# Reading an Acidic Patch: A Minibinder Against a VOC Family Protein

An aspartate near the start of a helix is the feature to notice first on this target, a VOC family protein from Verrucomicrobiae. It carries a negative charge, it has acidic company, and a greasy strip of helix runs on from it. The binder was a minibinder of 65 residues, changed by a few mutations at a time, with each design compared against the best one so far, the current lead. Everything here, structures and outcomes alike, was computed by a model; nothing was measured at the bench.

Target sequence: MSPRPNLTVLRCTDIDVSAAFYRLLGLEFENHRHGTGPDHYAASDRTWTFELYPASAKFPVSQSTRIGFAVDSCDEIAERLQAAGFSLDADPADSPWGRRAVAIDPDGHRVELSSVIST

Starting binder sequence: NLSYKSIKKAYKNKKLSLFAIAFGIKAESKGKMSKEELVKEFLKIVEKRKAEPENAKLLILFLKQ

Computed backbone of the complex, before any changes:
């Protein structure tokens, strides 16, 4: 049985702002706390869980992370992100991998958005 | 009606996080939550962050429209 990715955890300076960013991408979060651990957000489907944990001195903000999401329309998501005050690193454009944009999350993580090229 | 542009102008650089939070809650709802439910969820976060009610006022009106 081949391994597959099933969990991603980001350390964030402000999990409420990070949750807002990823909600605009289309993710649905639950607010969780496990035992004595910190408050965090989790979004999941059948095969994958994406979590937002608060950063600390022991667990600082994730660095040099790029995360990709396949989305229905990267153009629409890019517009929603900019309207909410978030920045893009690359505007929507056609590419060999489809229509692509790169957003910058609240901690500087690059978030690649890809969708089908419209004709 | 209140637009994204007018709300963003009112909030500029001083309360960007509340602005983003309100828009994120509305997007997550996908039209499935009532206006009252949207406001309730937003106010939980405003209280948790100890934000002043005046700073949230315009965003509450946005969520109700």
């Amino acid at each position: 049985m081949s391994p597959r990715p099933n969990l991603t955890v980001l350390r964030c300076t402000d999990i409420d702002v990070s949750a807002a960013f990823y909600r605009l991408l289309g993710l649905e979060f639950e607010n969780h706390r496990h035992g004595t651990g910190p408050d965090h957000y989790a979004a999941s489907d059948r095969t994958w869980t994406f979590e937002l944990y608060p950063a600390s001195a022991k667990f600082p903000v994730s660095q040099s992370t790029r995360i990709g999401f396949a989305v229905d329309s990267c153009d629409e998501i890019a517009e929603r992100l900019q309207a909410a005050g978030f920045s893009l690193d690359a505007d929507p454009a056609d590419s060999p991998w489809g229509r692509r944009a790169v957003a910058i999350d609240p901690d500087g993580h690059r978030v690649e958005l890809s969708s089908v090229i419209s004709t | 009606n209140l637009s994204y542009k007018s709300i963003k102008k009112a909030y500029k650089n001083k309360k960007l996080s509340l602005f983003a939070i309100a828009f994120g809650i509305k997007a997550e709802s996908k039209g499935k939550m009532s206006k009252e439910e949207l406001v309730k969820e937003f106010l939980k976060i405003v209280e948790k962050r100890k934000a002043e009610p005046e700073n949230a006022k315009l965003l509450i009106l946005f969520l109700k429209q």

That aspartate is the target's Asp16. Asp14 and Asp39 add more negative charge to the site, and Glu28 adds another acid further along, close in sequence to the basic Arg23. Between these charges lie Val17, Ala20, Leu24, Ala84 and Phe86, which are small or greasy. A binder therefore had two kinds of surface to satisfy.

## 1. E28Q

The first design carried one mutation, E28Q, on the binder's second helix. Its predicted affinity rose by a large margin, and it became the current lead. The starting binder had no placement on the target that the model trusted, so there were no old contacts to compare. In the new model, the binder's Gln28 lay against the target's Arg23 and Glu28, hydrogen-bonding to Arg23 and to the backbone of Phe29. A likely reason is charge: glutamine removed a negative group that would have sat near the target's own Glu28, yet could still hydrogen-bond.

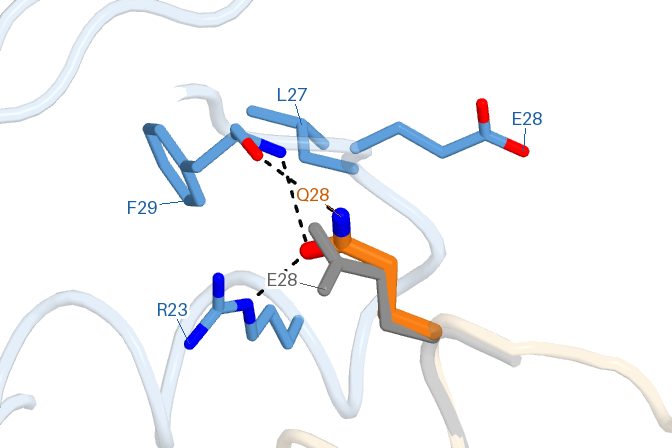
Close-up of E28Q, with the old side chain in gray, the new one in orange and the target's Arg23, Leu27, Glu28 and Phe29 in blue. These views use one predicted model apiece and draw its polar contacts as dashes; the text counts only contacts that most of the models share.

## 2. F19H, F23Y, Q28H and I45N

This design changed three positions on helix 2 (F19H, F23Y, Q28H) and one on helix 3 (I45N). It was predicted to bind far worse, and the current lead stayed in place. In the lead, Phe19 had rested on the target's Ala84, Phe23 had lightly met Leu24, Ile45 had sat against Asp16, and Gln28 had held its hydrogen bonds. The new model offered no reliable pose. Swapping greasy side chains for more polar ones probably weakened the packing, though four simultaneous mutations hide which mattered most.

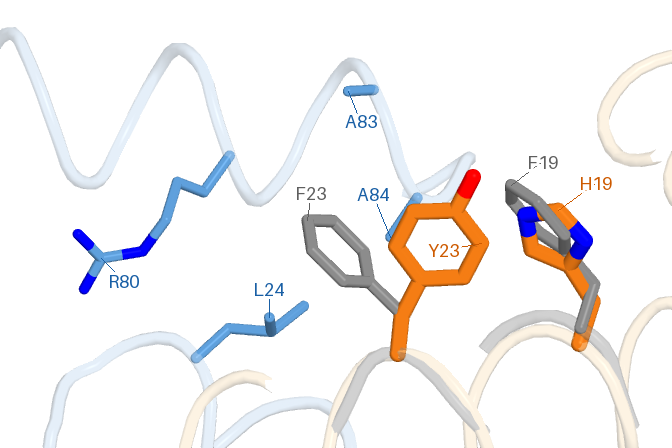
Close-up of F19H and F23Y, laid onto the earlier design's pose, with the target's Leu24, Arg80, Ala83 and Ala84.

## 3. F23V and K48E

Next came F23V on helix 2 and K48E on helix 3. The pair underperformed the current lead in silico by a wide margin and was not carried forward. Lys48 had formed salt bridges with the target's Asp16 and Asp39, while Phe23 had made only light contact with Leu24. No trustworthy interface remained afterwards. Placing a glutamate where a lysine had faced two aspartates would be expected to turn attraction into repulsion, but F23V came along too, so the blame cannot be assigned outright.

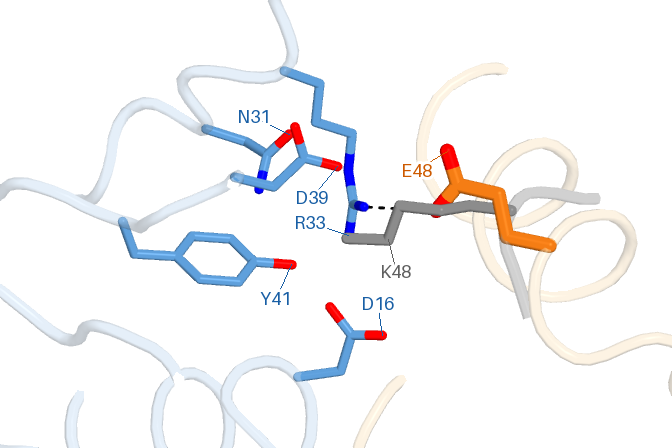
Close-up of K48E, with the target's Asp16, Asn31, Arg33, Asp39 and Tyr41.

## 4. Q28M and R49Y

Here Q28M on helix 2 was joined by R49Y on helix 3. Predicted affinity fell steeply, and the lead was kept. Arg49 had bridged to Asp14 and Asp16 and lain against Asp16; Gln28 had hydrogen-bonded to Arg23 and to the backbone of Phe29. The model could no longer place the binder with confidence. Methionine cannot replace the glutamine's hydrogen bonds, nor tyrosine the arginine's positive charge, so either loss could have contributed.

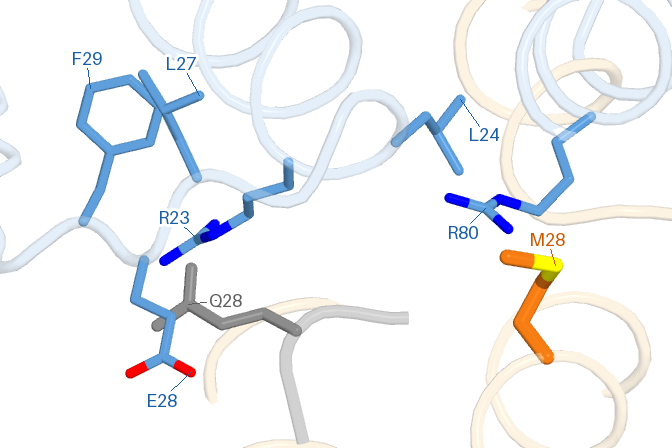
Close-up of Q28M, laid onto the earlier design's pose, with the target's Arg23, Leu24, Leu27, Glu28, Phe29 and Arg80.

## 5. S17R, F23Y, G24R and R49E

Three mutations fell on helix 2 (S17R, F23Y, G24R) and one on helix 3 (R49E). The design was predicted to bind far worse than the current lead, which again stood. Ser17 had brushed Val17, Phe23 had touched Leu24, and Gly24 had lightly met Ala20, Arg23 and Leu24. Arg49 had held its salt bridges to Asp14 and Asp16. All of that disappeared with the pose. The clearest suspect is R49E, which set a negative charge before two aspartates, but the test did not isolate it.

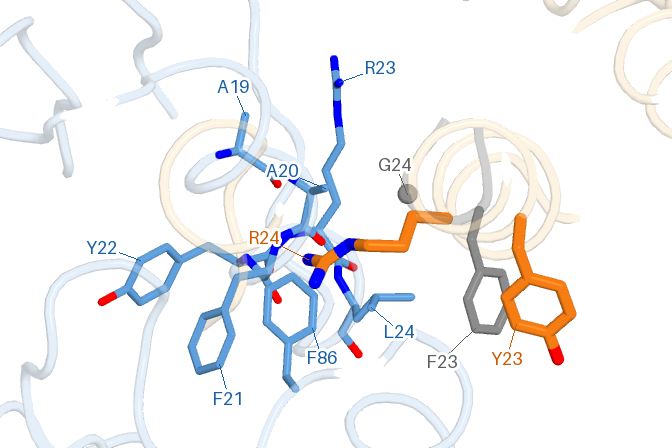
Close-up of F23Y and G24R, laid onto the earlier design's pose, with the target's Ala19, Ala20, Phe21, Tyr22, Arg23, Leu24 and Phe86.

## 6. Y4F, I21R, G24V and Q28E

This design combined Y4F on helix 1 with I21R, G24V and Q28E on helix 2, the last restoring the starting residue. In silico it fell far short of the lead and was dropped. Tyr4 had rested on Ala83, Ile21 on Asp16, and Gly24 had lightly met three residues of the target's helix. Gln28 had supplied its hydrogen bonds. None of these contacts survived in a dependable model. The return of glutamate fits the charge argument from the first design, though three other mutations share the result.

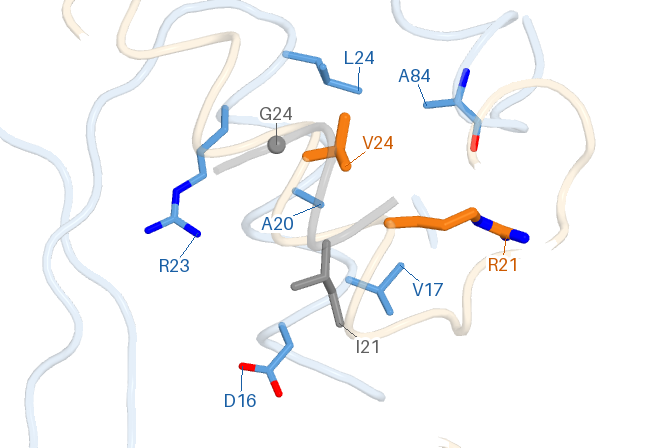
Close-up of I21R and G24V, laid onto the earlier design's pose, with the target's Asp16, Val17, Ala20, Arg23, Leu24 and Ala84.

## 7. Q28N and R49F

Q28N on helix 2 and R49F on helix 3 were tried together. Predicted affinity dropped sharply, leaving the lead unchanged. The contacts at stake were Gln28's hydrogen bonds to Arg23 and the Phe29 backbone, and Arg49's salt bridges to Asp14 and Asp16. Neither set was recovered in a credible pose. Asparagine keeps the amide but is shorter, so it may not have reached; phenylalanine brings no charge at all. The two effects cannot be separated here.

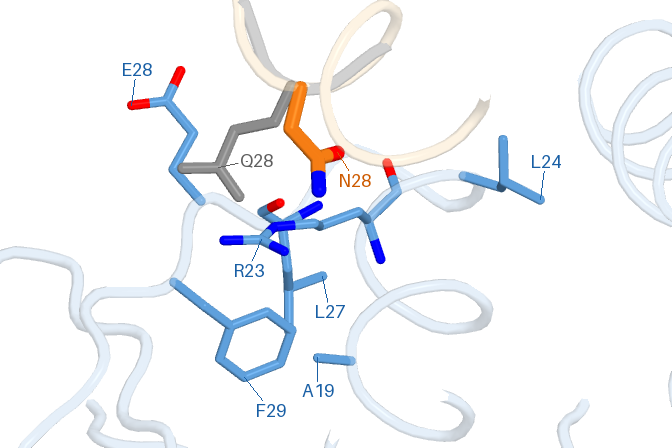
Close-up of Q28N, laid onto the earlier design's pose, with the target's Ala19, Arg23, Leu24, Leu27, Glu28 and Phe29.

## 8. A20V

A single mutation followed, A20V on helix 2. It was predicted to bind about as well as the current lead, so the lead was retained. The binder's Ala20 had sat against the target's Phe86; Val20 kept that contact and added Val17 and Ala20. The larger greasy side chain probably filled a little more space, but the extra contact brought no clear predicted benefit by itself.

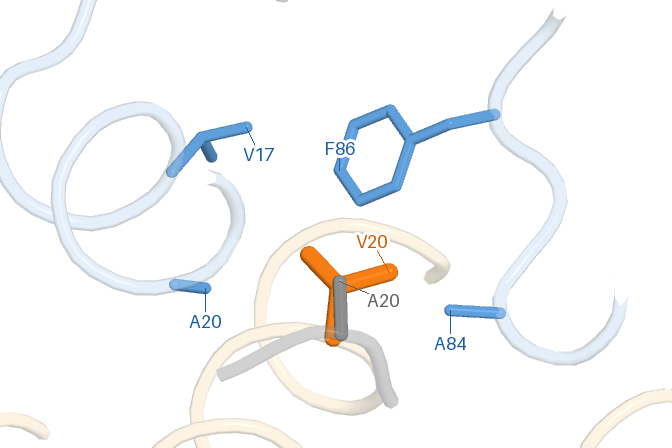
Close-up of A20V, with the target's Val17, Ala20, Ala84 and Phe86.

## 9. R49W

R49W, on helix 3, was tested alone. It was predicted to bind far worse, and the lead held. This time nothing else had changed, so the loss belongs to this position. Arg49's salt bridges to Asp14 and Asp16 were gone, and no reliable pose replaced them. Tryptophan is large and aromatic but uncharged, which suggests that bulk could not stand in for positive charge beside these aspartates.

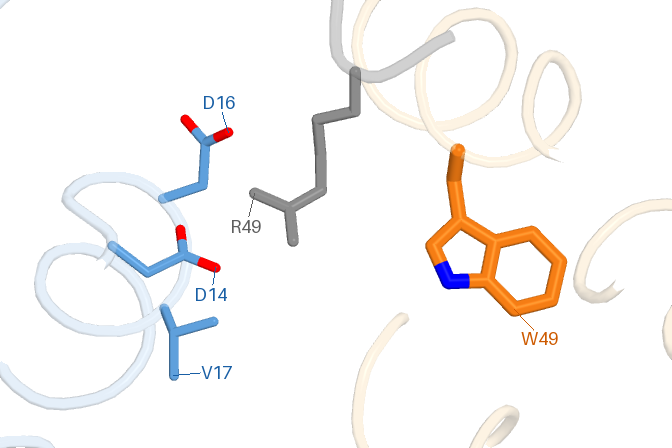
Close-up of R49W, laid onto the earlier design's pose, with the target's Asp14, Asp16 and Val17.

## 10. A20V and F23V

A20V returned, now paired with F23V, both on helix 2. The pair outperformed the current lead in silico by a plain margin and took its place. Val20 met Val17, Ala20, Ala84 and Phe86, while Val23 kept only a light touch on Leu24. Gln28 also gained contact with Phe29. Since A20V alone had changed little, the improvement seems to depend on F23V, or on the two together. Perhaps the smaller valine at position 23 let the helices settle more comfortably.

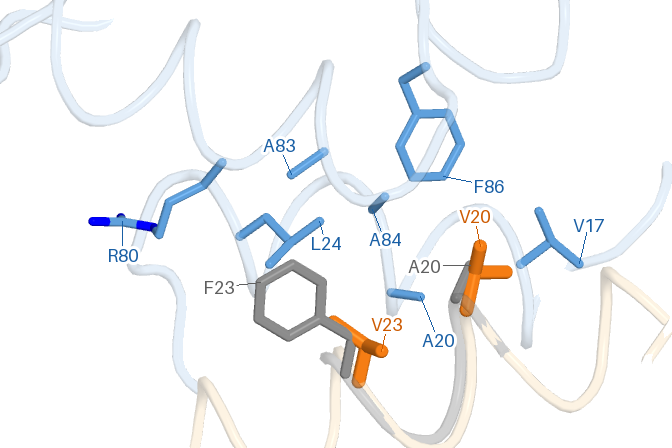
Close-up of A20V and F23V, with the target's Val17, Ala20, Leu24, Arg80, Ala83, Ala84 and Phe86.

## 11. L16F, L59G, L61K and K64L

One mutation, L16F, lay on helix 2; the other three, L59G, L61K and K64L, lay on helix 4. Predicted affinity rose by a large margin, and this design became the current lead. Yet none of the four original residues had steadily touched the target, and afterwards only Phe16 did, lightly, at Ala84. The whole pose had shifted. Tyr11 now met Val17 and Phe86, and Ile21 met Val17, while Tyr4 and Phe19 lost their alanine contacts and Val20 let go of Ala20. The contacts do not explain how these mutations produced so large a gain, and no single one can claim it.

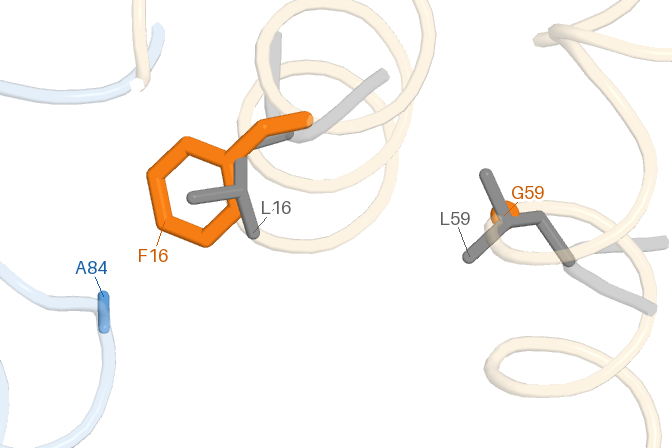
Close-up of L16F and L59G, with the target's Ala84.

## 12. G24A and K61L

G24A changed helix 2, and K61L put back the earlier leucine on helix 4. The design was predicted to bind far worse, and the lead remained. Gly24 had lightly touched Ala20 and Arg23; Lys61 had touched nothing on the target. No confident placement was left. Even a small added side chain might crowd a spot where glycine sat close to the target, but K61L could also have done harm.

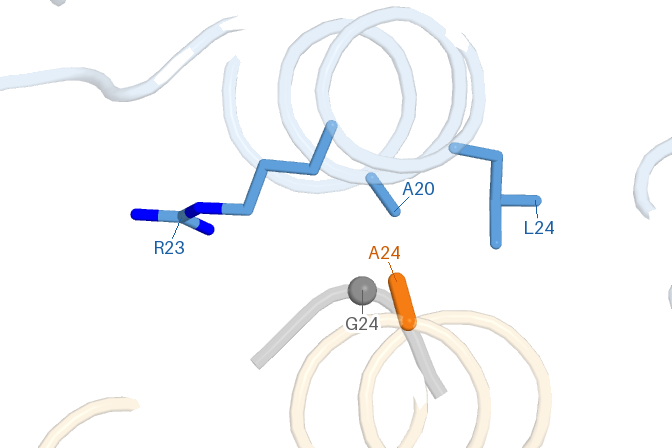
Close-up of G24A, with the target's Ala20, Arg23 and Leu24.

## 13. I7A, Y11I, V23Q and R49N

This design spread over three helices: I7A and Y11I on helix 1, V23Q on helix 2 and R49N on helix 3. It underperformed the lead heavily in silico and was set aside. Ile7 had brushed Ser87, Tyr11 had lain against Val17, Phe86 and Pro106, Val23 had covered Leu24, and Arg49 had bridged to its two aspartates. The model found no dependable pose. Lost greasy surface and lost charge are both plausible causes, and the design cannot rank them.

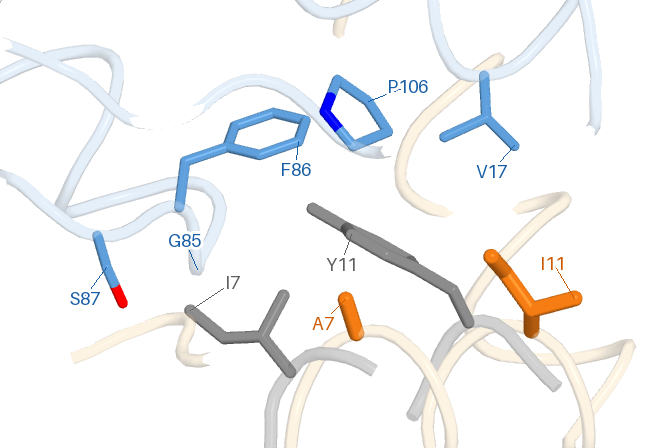
Close-up of Y11I and I7A, laid onto the earlier design's pose, with the target's Val17, Gly85, Phe86, Ser87 and Pro106.

## 14. N1V and Q28L

N1V altered the loop at the binder's start, and Q28L altered helix 2. Predicted affinity fell by a large margin, so the lead went on unchanged. Asn1 had made no steady contact, whereas Gln28 had held Arg23 and the Phe29 backbone through hydrogen bonds. The pose was lost. Leucine cannot form those side-chain bonds, which makes Q28L the likelier cause, though not a proven one.

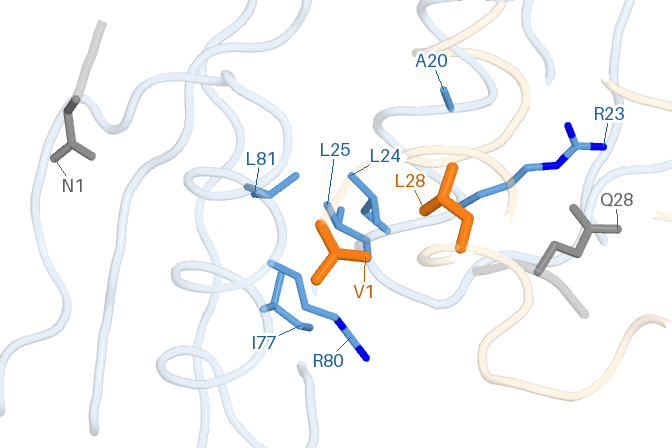
Close-up of Q28L and N1V, laid onto the earlier design's pose, with the target's Ala20, Arg23, Leu24, Leu25, Ile77, Arg80 and Leu81.

## 15. L2N and R49Q

L2N lay in the opening loop and R49Q on helix 3. Together they were predicted to bind far worse than the current lead, which was kept. Here the model still showed contacts: Gln49 hydrogen-bonded to Asp16, but the salt bridges to Asp14 and Asp16 were missing. Asn2 also lost Leu2's light touch on Ser87. A neutral amide probably made a weaker partner for the acids than arginine did, with some doubt owed to L2N.

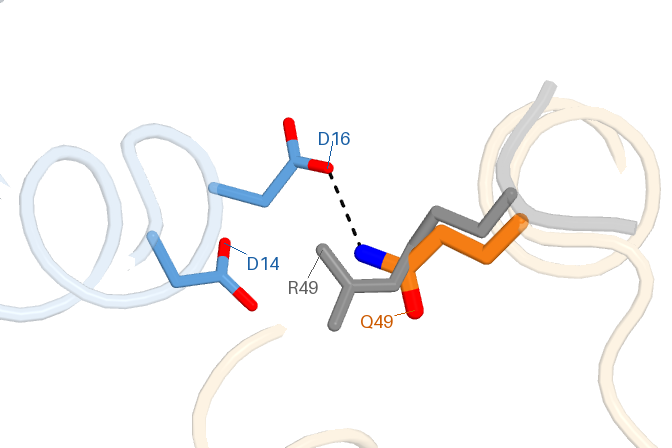
Close-up of R49Q, with the target's Asp14 and Asp16.

## 16. S17T

S17T, on helix 2, was made alone. Its predicted affinity was about level with the current lead's, and the lead stayed. Ser17 had lightly touched Val17; Thr17 did the same and also grazed Asp14. Elsewhere, Lys30 gained a hydrogen bond to the backbone of Gly26, while Ile21 lost its contact with Val17. The added methyl group was small, and these modest gains and losses may simply have balanced.

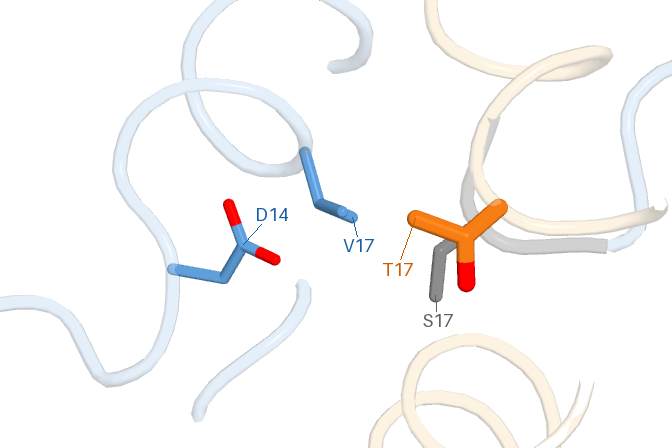
Close-up of S17T, with the target's Asp14 and Val17.

## 17. R49N

R49N was tested by itself on helix 3. It was predicted to bind far worse, and the lead was not replaced. Asn49 still hydrogen-bonded to Asp16, but both salt bridges had gone. With no other mutation present, the loss can be assigned to position 49, and the missing positive charge is the simplest explanation.

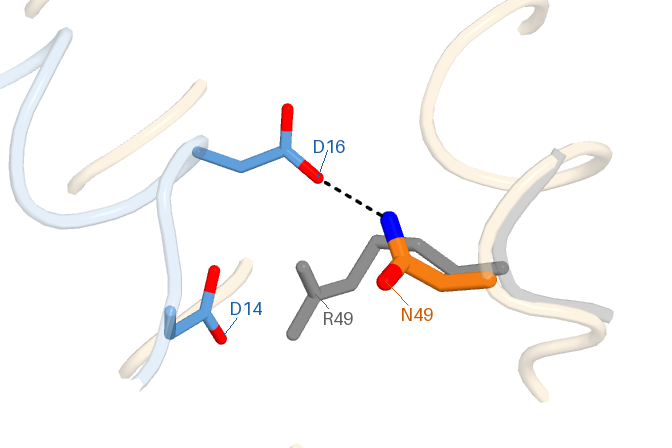
Close-up of R49N, with the target's Asp14 and Asp16.

## What this target wants from a binder

The overall best was the design that brought in L16F, L59G, L61K and K64L on top of E28Q, A20V and F23V. It was predicted to bind far better than the starting binder.

Final binder sequence: NLSYKSIKKAYKNKKFSLFVIAVGIKAQSKGKMSKEELVKEFLKIVEKRKAEPENAKLGIKFLLQ

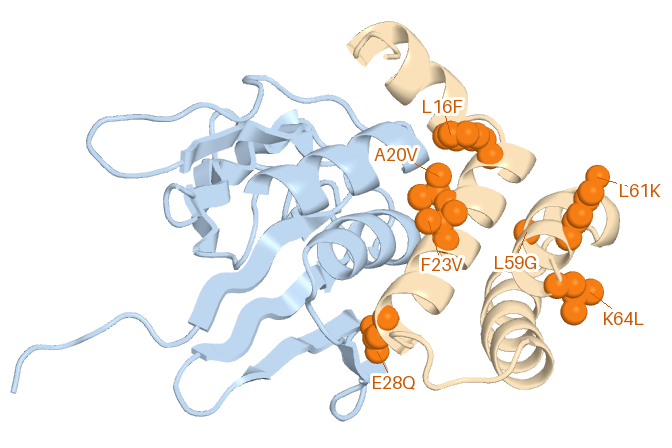
The whole final complex, with the target in pale blue, the binder in pale orange and the side chains that differ from the start shown as orange spheres.

The predictions favor, above all, a positive charge facing Asp14 and Asp16. Arginine at binder position 49 was the firmest lesson: tryptophan and asparagine each failed alone, and every other replacement sat in a design that fell far behind. Lysine at position 48, bridging to Asp16 and Asp39, looks valuable for the same reason, although its one replacement was tested alongside another mutation.

At position 28, the predictions favor glutamine, long enough and polar enough to hydrogen-bond with Arg23 and the Phe29 backbone. Its gain over glutamate was seen in isolation; the failures of histidine, methionine, asparagine and leucine all came in company.

Along the greasy strip, valines at positions 20 and 23 served well as a pair, facing Phe86 and Leu24. Tyrosine at position 11 and isoleucine at 21 appear to suit Val17 and its neighbors, but neither was tested alone. Glycine at 24 is best left in place, since every design that enlarged it did far worse, always with other changes present. Position 17 tolerated threonine.

What to avoid is acid facing the aspartates, and neutral side chains where arginine belongs. The helix 4 changes deserve humility: they arrived with a large predicted gain, and the contacts do not say why.